# Tuning a minibinder against a GLPGLI family protein

The target was a GLPGLI family protein from Weeksellaceae, possibly a single domain of it. Its binding site spanned strands, helices and loops, mixing aromatic and aliphatic side chains with charged ones. A 71-residue minibinder met this surface mainly through two helices.

Target sequence: MKKSLKLAVLSLFLGVQFSFAQQVVVNKPSDTRLLEINKKEFIGKPLDYLLSVIKVPIKSIQAYPNKNKNEINSLTFRYITYKEYLKTWDKEMNDRPTQLVIEFNQNWNFIGKRCYPNKNPQCTEWLPEDEKTLGNLIVYDIYVLGKD

Starting binder: MKAEDMTGEEVEEFYEEFEELVVEVRQKHAPTYSHEQMDDLNAAIIKIYDFFVVGALSADEALEALRELLQ

Folding the sequences together gives this model.
Amino acid sequence: MKKSLKLAVLSLFLGVQFSFAQQVVVNKPSDTRLLEINKKEFIGKPLDYLLSVIKVPIKSIQAYPNKNKNEINSLTFRYITYKEYLKTWDKEMNDRPTQLVIEFNQNWNFIGKRCYPNKNPQCTEWLPEDEKTLGNLIVYDIYVLGKD
Amino acid sequence: MKAEDMTGEEVEEFYEEFEELVVEVRQKHAPTYSHEQMDDLNAAIIKIYDFFVVGALSADEALEALRELLQ
């Protein structure tokens, strides 16, 4: 019986197990920077795929213009409400709660009036309809602001 | 004028001008800034926006703060 073959098969099996252990998962807000560190796993993938590894409830979102007027190609996700976020207005960015910023390959164009959260805080709600509308956007870049 | 005193139309006009300046600021620096420098720029832009929203800056003060980032 070839003991070296059995040992080689076991080593391959263990190597596969280690590869699965490298899967990025966000279980708490401080894990979010792992998405930025491992962004190669998410770039070119749908937003839905990235969100699927986030196990912390997203409580608010905000869209920002990027390169062109009236075009939106990024979203910011927060694990706190917009009102809670605004209470941190006087803190340095690194002292504020974690924010996840995703940039996309596509420009998202508004239909209808823009919704501004200082007049309409419901603009920041993350709803199942938003995931259906935005989930197919393709991730271009990831960065994280605030606390680790 | 502070955000709390603005009509919906005045807020829309402010945001149009603010967003146009953000584009200009980002376009000016994107060719020469490192990733870390662009992150710092984006953080500064977000802080200016938040200061306006909470009333720490007037609309004109927020726009002026953005124009200073063009330097």
């Amino acid at each position: 019986m070839k003991k070296s073959l059995k040992l080689a098969v076991l080593s391959l099996f263990l190597g596969v197990q280690f590869s699965f252990a490298q899967q990025v998962v966000v279980n708490k807000p401080s894990d979010t920077r792992l998405l930025e560190i491992n962004k190669k796993e998410f770039i070119g993938k749908p937003l839905d795929y990235l969100l699927s590894v986030i196990k912390v409830p997203i409580k608010s979102i905000q869209a920002y213009p990027n390169k062109n007027k009236n075009e939106i190609n990024s979203l910011t996700f927060r694990y706190i409400t917009y009102k809670e976020y605004l209470k941190t207005w006087d803190k340095e960015m690194n002292d504020r709660p974690t924010q996840l910023v995703i940039e996309f390959n596509q420009n998202w164009n508004f239909i209808g009036k823009r919704c501004y959260p200082n007049k309409n805080p419901q603009c920041t709600e993350w709803l199942p309809e938003d995931e259906k509308t935005l989930g197919n956007l393709i991730v271009y870049d990831i960065y994280v602001l605030g606390k680790d | 004028m502070k955000a709390e005193d603005m009509t919906g139309e005045e807020v829309e006009e402010f945001y149009e001008e603010f967003e146009e300046l953000v584009v200009e600021v980002r376009q000016k620096h994107a060719p020469t800034y490192s990733h870390e420098q662009m992150d710092d720029l984006n953080a500064a832009i977000i802080k200016i926006y938040d200061f306006f929203v909470v009333g720490a800056l007037s609309a004109d003060e927020a726009l002026e703060a953005l124009r200073e980032l063009l330097q």

All structures and binding effects described here were predicted by computation, and none was measured in a laboratory. Each mutant was built on, and compared with, the best design so far, called the incumbent.

## 1. Position 53

Isoleucine in place of Val53, in binder helix 2, was computed to be neutral and was not kept. The slightly larger side chain touched the same target residues, Leu86 and Asn118.

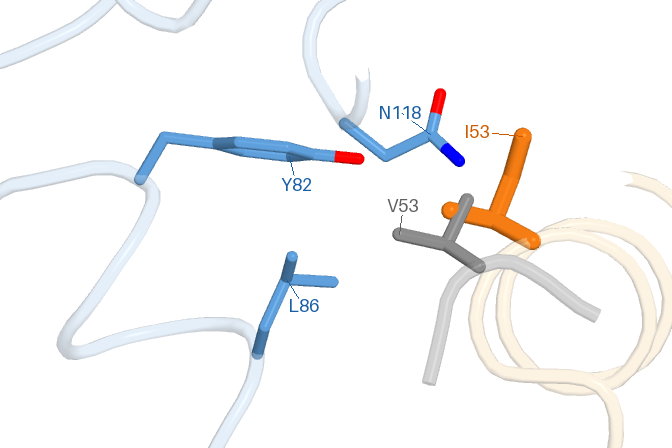
Binder Val53 (gray) and its isoleucine replacement (orange), with target Tyr82, Leu86 and Asn118 (blue). In every panel, a dashed line is a polar contact in that particular model; the text counts only contacts that most of the models share.

## 2. Position 39

Lysine in place of Asp39, in helix 2, was expected to enhance affinity greatly, and this mutant became the incumbent. Aspartate had held a negative charge near target Glu36. Lysine formed a salt bridge with that glutamate, lay against target Tyr143 and Leu145, and hydrogen-bonded to the backbone of target Val144. Binder His35 also gained hydrogen bonds to the target's Glu36 and Lys39. Turning repulsion into attraction probably outweighed both the nearby positive charge of target Arg33 and the contacts lost elsewhere.

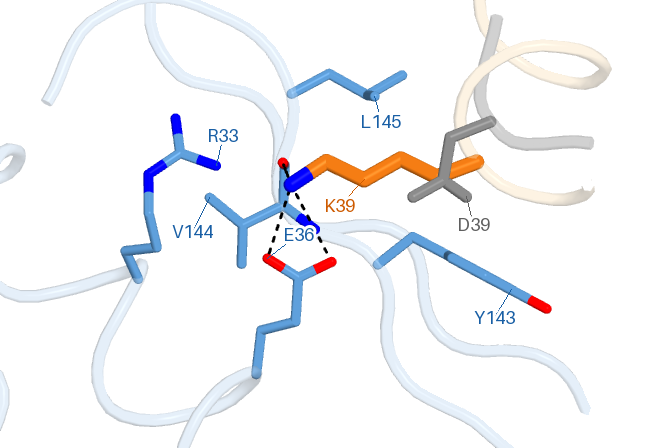
Lysine replacing binder Asp39, with target Arg33, Glu36, Tyr143, Val144 and Leu145.

## 3. Position 8

Aspartate in place of Gly8, in helix 1, left predicted affinity about the same and was set aside. Glycine had no stable partner, and aspartate only grazed target Lys119.

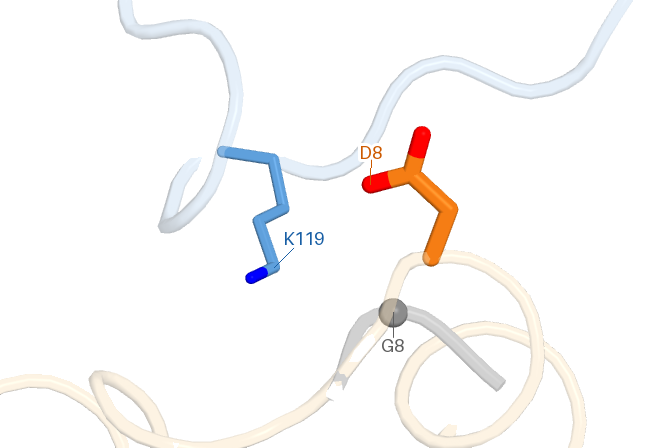
Aspartate replacing binder Gly8, with target Lys119.

## 4. Positions 20 and 39

Asparagine in place of Glu20, with methionine in place of Lys39, was computed to be strongly unfavorable, so the incumbent stayed. Position 20, in helix 1, made no lasting target contact in either form. Methionine still touched target Tyr143 but lacked lysine's salt bridge and backbone hydrogen bond, and binder His35 lost its hydrogen bonds. This pointed toward position 39, although neither replacement was tested alone.

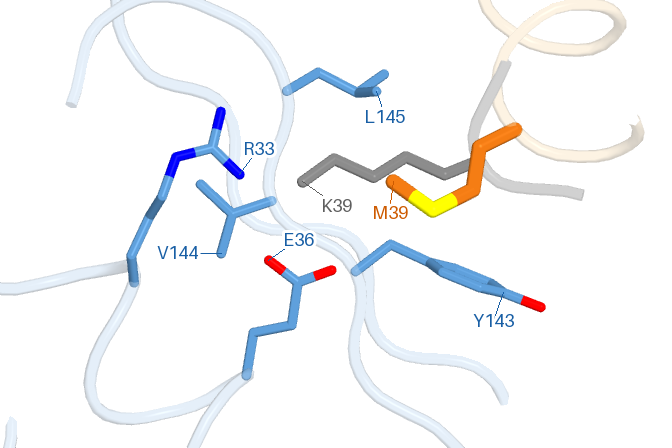
Methionine replacing binder Lys39, with target Glu36, Tyr143 and Val144.

## 5. Positions 19 and 43

Arginine in place of Glu19 and leucine in place of Ala43 were together expected to reduce affinity sharply, and both were dropped. On helix 1, a salt bridge to target Arg114 gave way to neighboring positive charges. On helix 2, leucine kept alanine's contact with target Leu145 but lost target Met93. The binder also shifted on the target. Repulsion, added bulk or both could have been responsible.

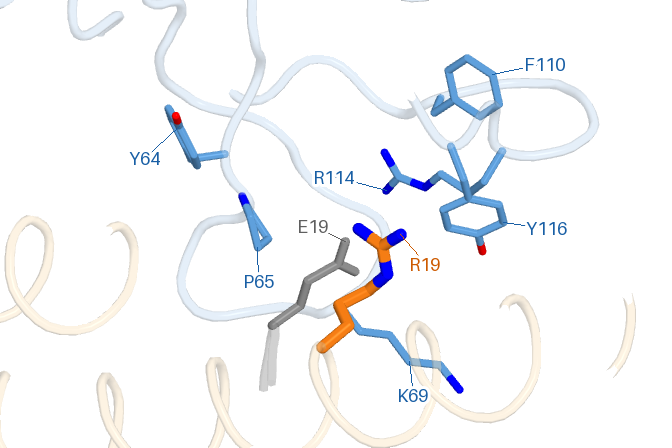
Arginine replacing binder Glu19, with target Tyr64, Pro65 and Arg114.

## 6. Position 39

Phenylalanine in place of Lys39 was computed to be highly unfavorable, and lysine remained. The ring rested against target Tyr143 and Leu145 but could not bond to target Glu36 or Val144, and binder His35 again lost its hydrogen bonds. Hydrophobic contact apparently could not substitute for this polar network.

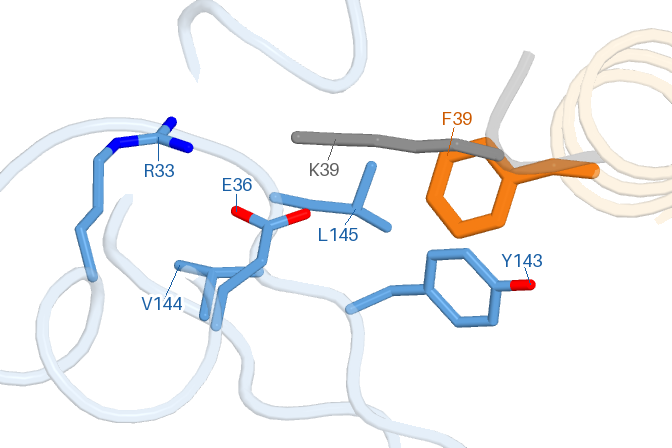
Phenylalanine replacing binder Lys39, with target Glu36, Tyr143 and Leu145.

## 7. Positions 49 and 51

Aspartate in place of Tyr49 and arginine in place of Phe51, both in helix 2, were expected to enhance affinity, and the pair entered the incumbent. Tyrosine had only brushed the target, whereas the compact aspartate hydrogen-bonded to target Gln62 and Tyr64. Arginine preserved phenylalanine's contact with target Trp89, whose aromatic ring can suit a positive group. The new hydrogen bonds offered a plausible explanation, but neither replacement could be credited separately.

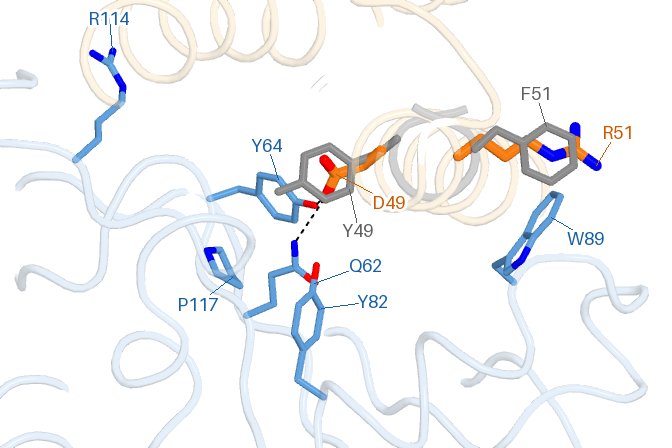
Aspartate and arginine replacing binder Tyr49 and Phe51, with target Gln62, Tyr64 and Trp89.

## 8. Position 19

With phenylalanine in place of Glu19, little change in affinity was expected, and the incumbent stood. The salt bridge to target Arg114 and hydrogen bond to target Tyr116 disappeared, while the ring settled among target Tyr64, Pro65, Lys69 and Arg114. Packing may have compensated for the lost polar bonds.

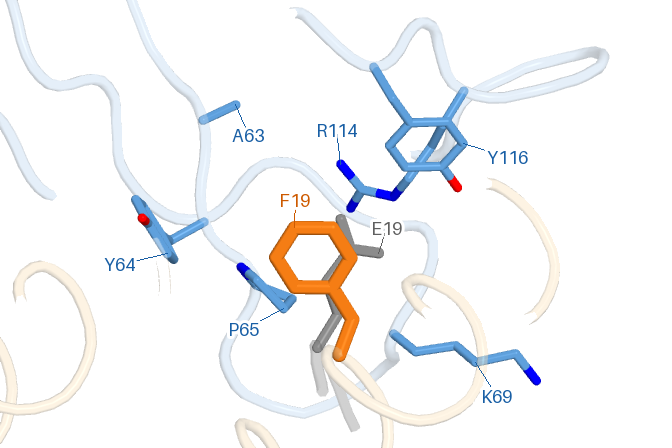
Phenylalanine replacing binder Glu19, with target Tyr64, Pro65, Lys69 and Arg114.

## 9. Positions 16 and 56

Glutamine in place of Glu16, combined with leucine in place of Ala56, was computed to be unfavorable and was discarded. Position 16, in helix 1, lost its salt bridge to target Arg114. Leucine, in a loop, touched target Trp89 as alanine had, but binder Arg51 lost contact with that ring. The missing charge or crowding near the tryptophan might have contributed.

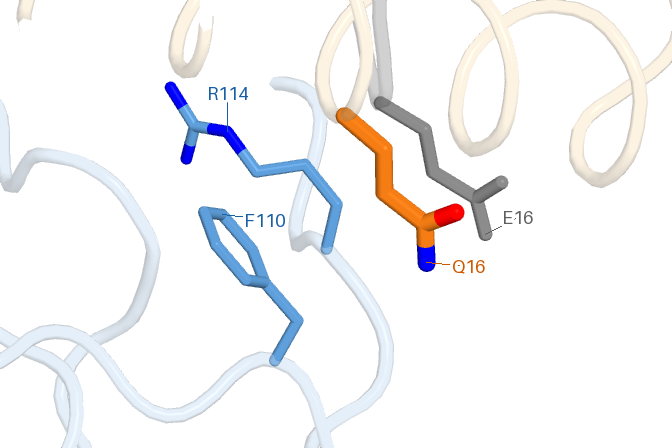
Glutamine replacing binder Glu16, with target Phe110 and Arg114.

## 10. Position 8

Aspartate in place of Gly8, now on the newer incumbent, was again computed to be neutral. It still only skimmed target Lys119, and glycine was retained.

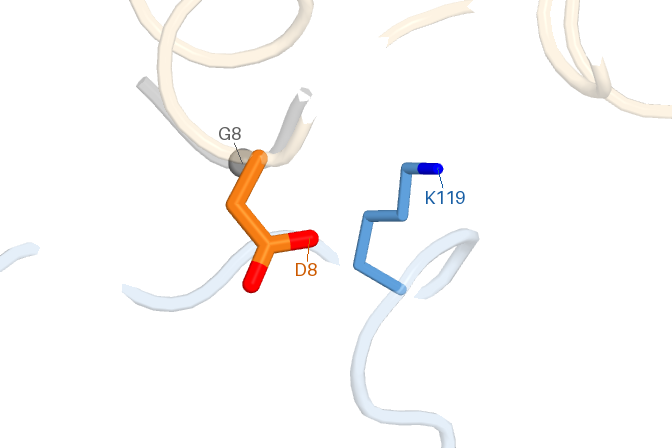
Aspartate replacing binder Gly8, with target Lys119.

## 11. Position 16

Arginine in place of Glu16 had no clear effect on predicted affinity and was not adopted. It gave up the salt bridge to target Arg114 and scarcely reached target Phe110. That bridge therefore seemed dispensable, casting suspicion on the leucine in mutant 9.

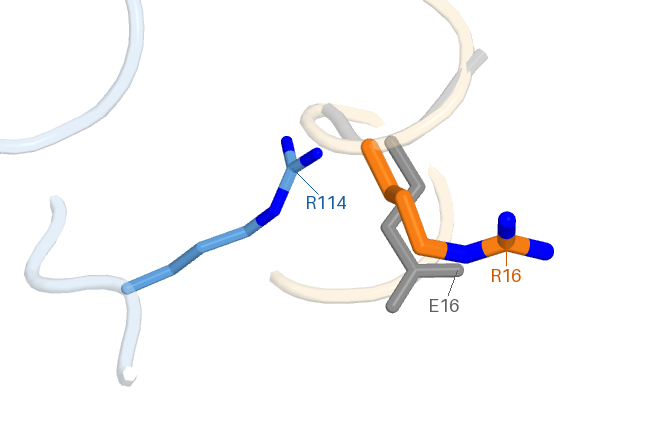
Arginine replacing binder Glu16, with target Arg114.

## 12. Positions 19 and 53

Aspartate in place of Glu19, with leucine in place of Val53, was expected to reduce affinity, and neither was carried forward. The shorter acid kept the salt bridge to target Arg114 but lost the hydrogen bond to target Tyr116. Leucine touched target Asn118 instead of target Leu86. Both replacements preserved chemical character, so altered reach or shape at either position may have mattered.

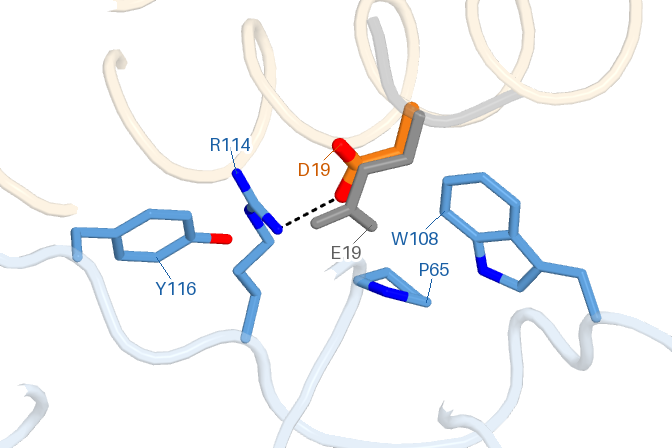
Aspartate replacing binder Glu19, with target Pro65, Arg114 and Tyr116.

## 13. Position 39

Phenylalanine in place of Lys39 was computed to be strongly unfavorable on this incumbent too, and was rejected. Contact with target Tyr143 and Leu145 survived while the bonds to target Glu36 and Val144 vanished, again suggesting that lysine's charged tip mattered.

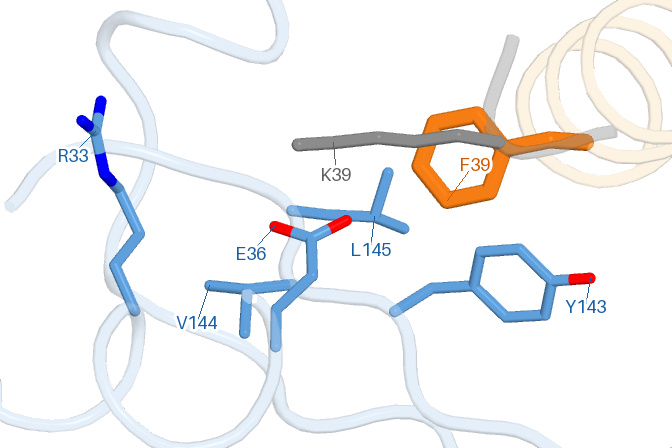
Phenylalanine replacing binder Lys39, with target Glu36, Tyr143, Val144 and Leu145.

## 14. Positions 12 and 26

Aspartate in place of Glu12 and lysine in place of Arg26, both in helix 1, were together computed to be neutral, leaving the incumbent unchanged. Aspartate maintained the salt bridge to target Lys113. Lysine traded arginine's hydrogen bonds to target Asn73 and Ser74 for a salt bridge to target Glu103, perhaps an even exchange.

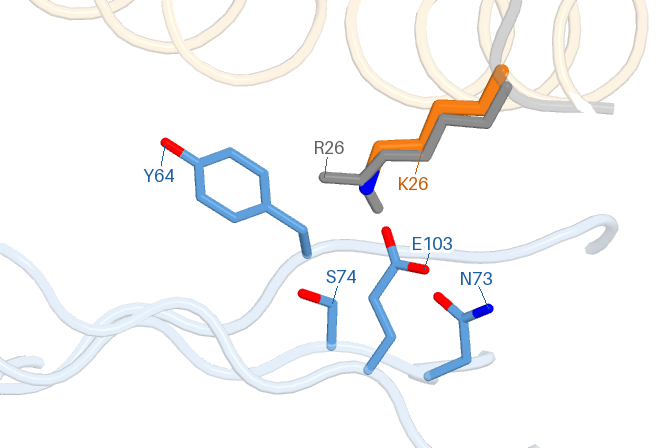
Lysine replacing binder Arg26, with target Asn73, Ser74 and Glu103.

## 15. Position 16

Aspartate in place of Glu16 was expected to leave affinity much as it was, so glutamate stayed. The salt bridge moved from target Arg114 to target Lys69, consistent with a tolerant position.

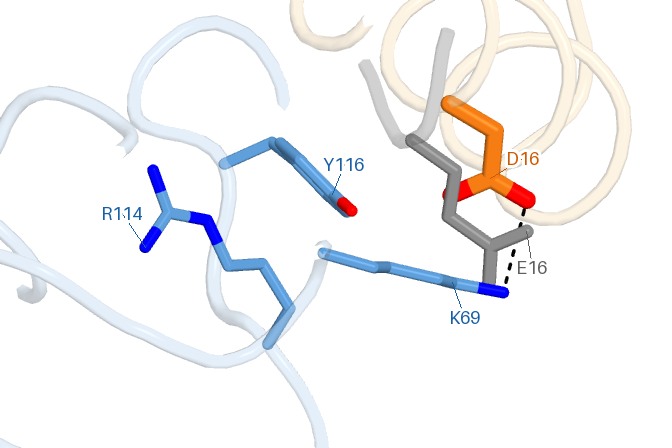
Aspartate replacing binder Glu16, with target Lys69 and Arg114.

## 16. Position 42

Isoleucine in place of Asn42, in helix 2, was computed to be favorable and gave a new incumbent. Asparagine had hydrogen-bonded to target Glu103, whereas isoleucine leaned against target Tyr143. Binder His35 also gained a hydrogen bond to the backbone of target Ile142. Covering the aromatic ring with a nonpolar side chain was probably worth more than the polar contact surrendered.

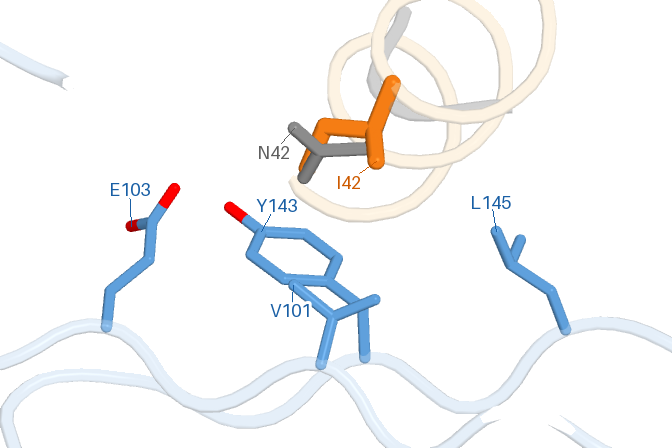
Isoleucine replacing binder Asn42, with target Val101, Glu103, Tyr143 and Leu145.

## The resulting design and what the target wanted

The best design carried Lys39, Ile42, Asp49 and Arg51, and was expected to bind far more tightly than the start.

Final binder: MKAEDMTGEEVEEFYEEFEELVVEVRQKHAPTYSHEQMKDLIAAIIKIDDRFVVGALSADEALEALRELLQ

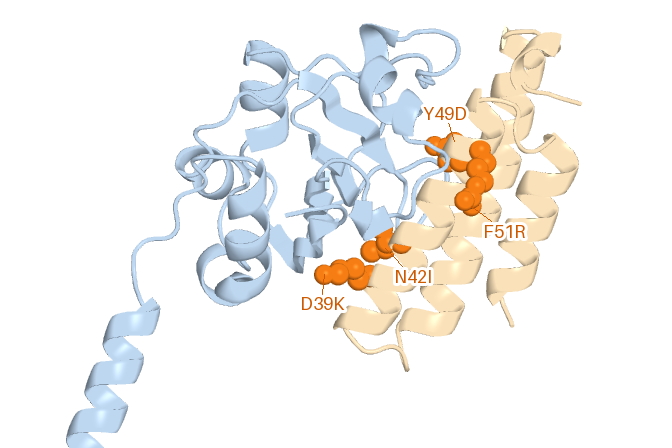
The final complex, with the target pale blue, the binder pale orange and side chains differing from the start as orange spheres.

The predictions most clearly favored lysine at binder position 39, long enough to lie along target Tyr143 and Leu145 and positively charged to pair with target Glu36. They also favored nonpolar isoleucine at 42 and, as a pair, a short acid at 49 facing target Gln62 and Tyr64 with arginine at 51 against target Trp89.

Other modelled contacts completed the interface, though their importance went untested. Binder Asp50 bonded to target Tyr85 and Arg96, binder Val54 touched target Leu86 and Trp89, and binder Tyr15 met target Tyr116. Helix 1 tolerated several replacements without a clear gain, and position 53 accepted valine or isoleucine.

Above all, the predictions argued against an acidic or hydrophobic residue at binder position 39. Less certainly, because each came paired with another replacement, they disfavored arginine or aspartate at 19 and leucine at 43, 53 or 56.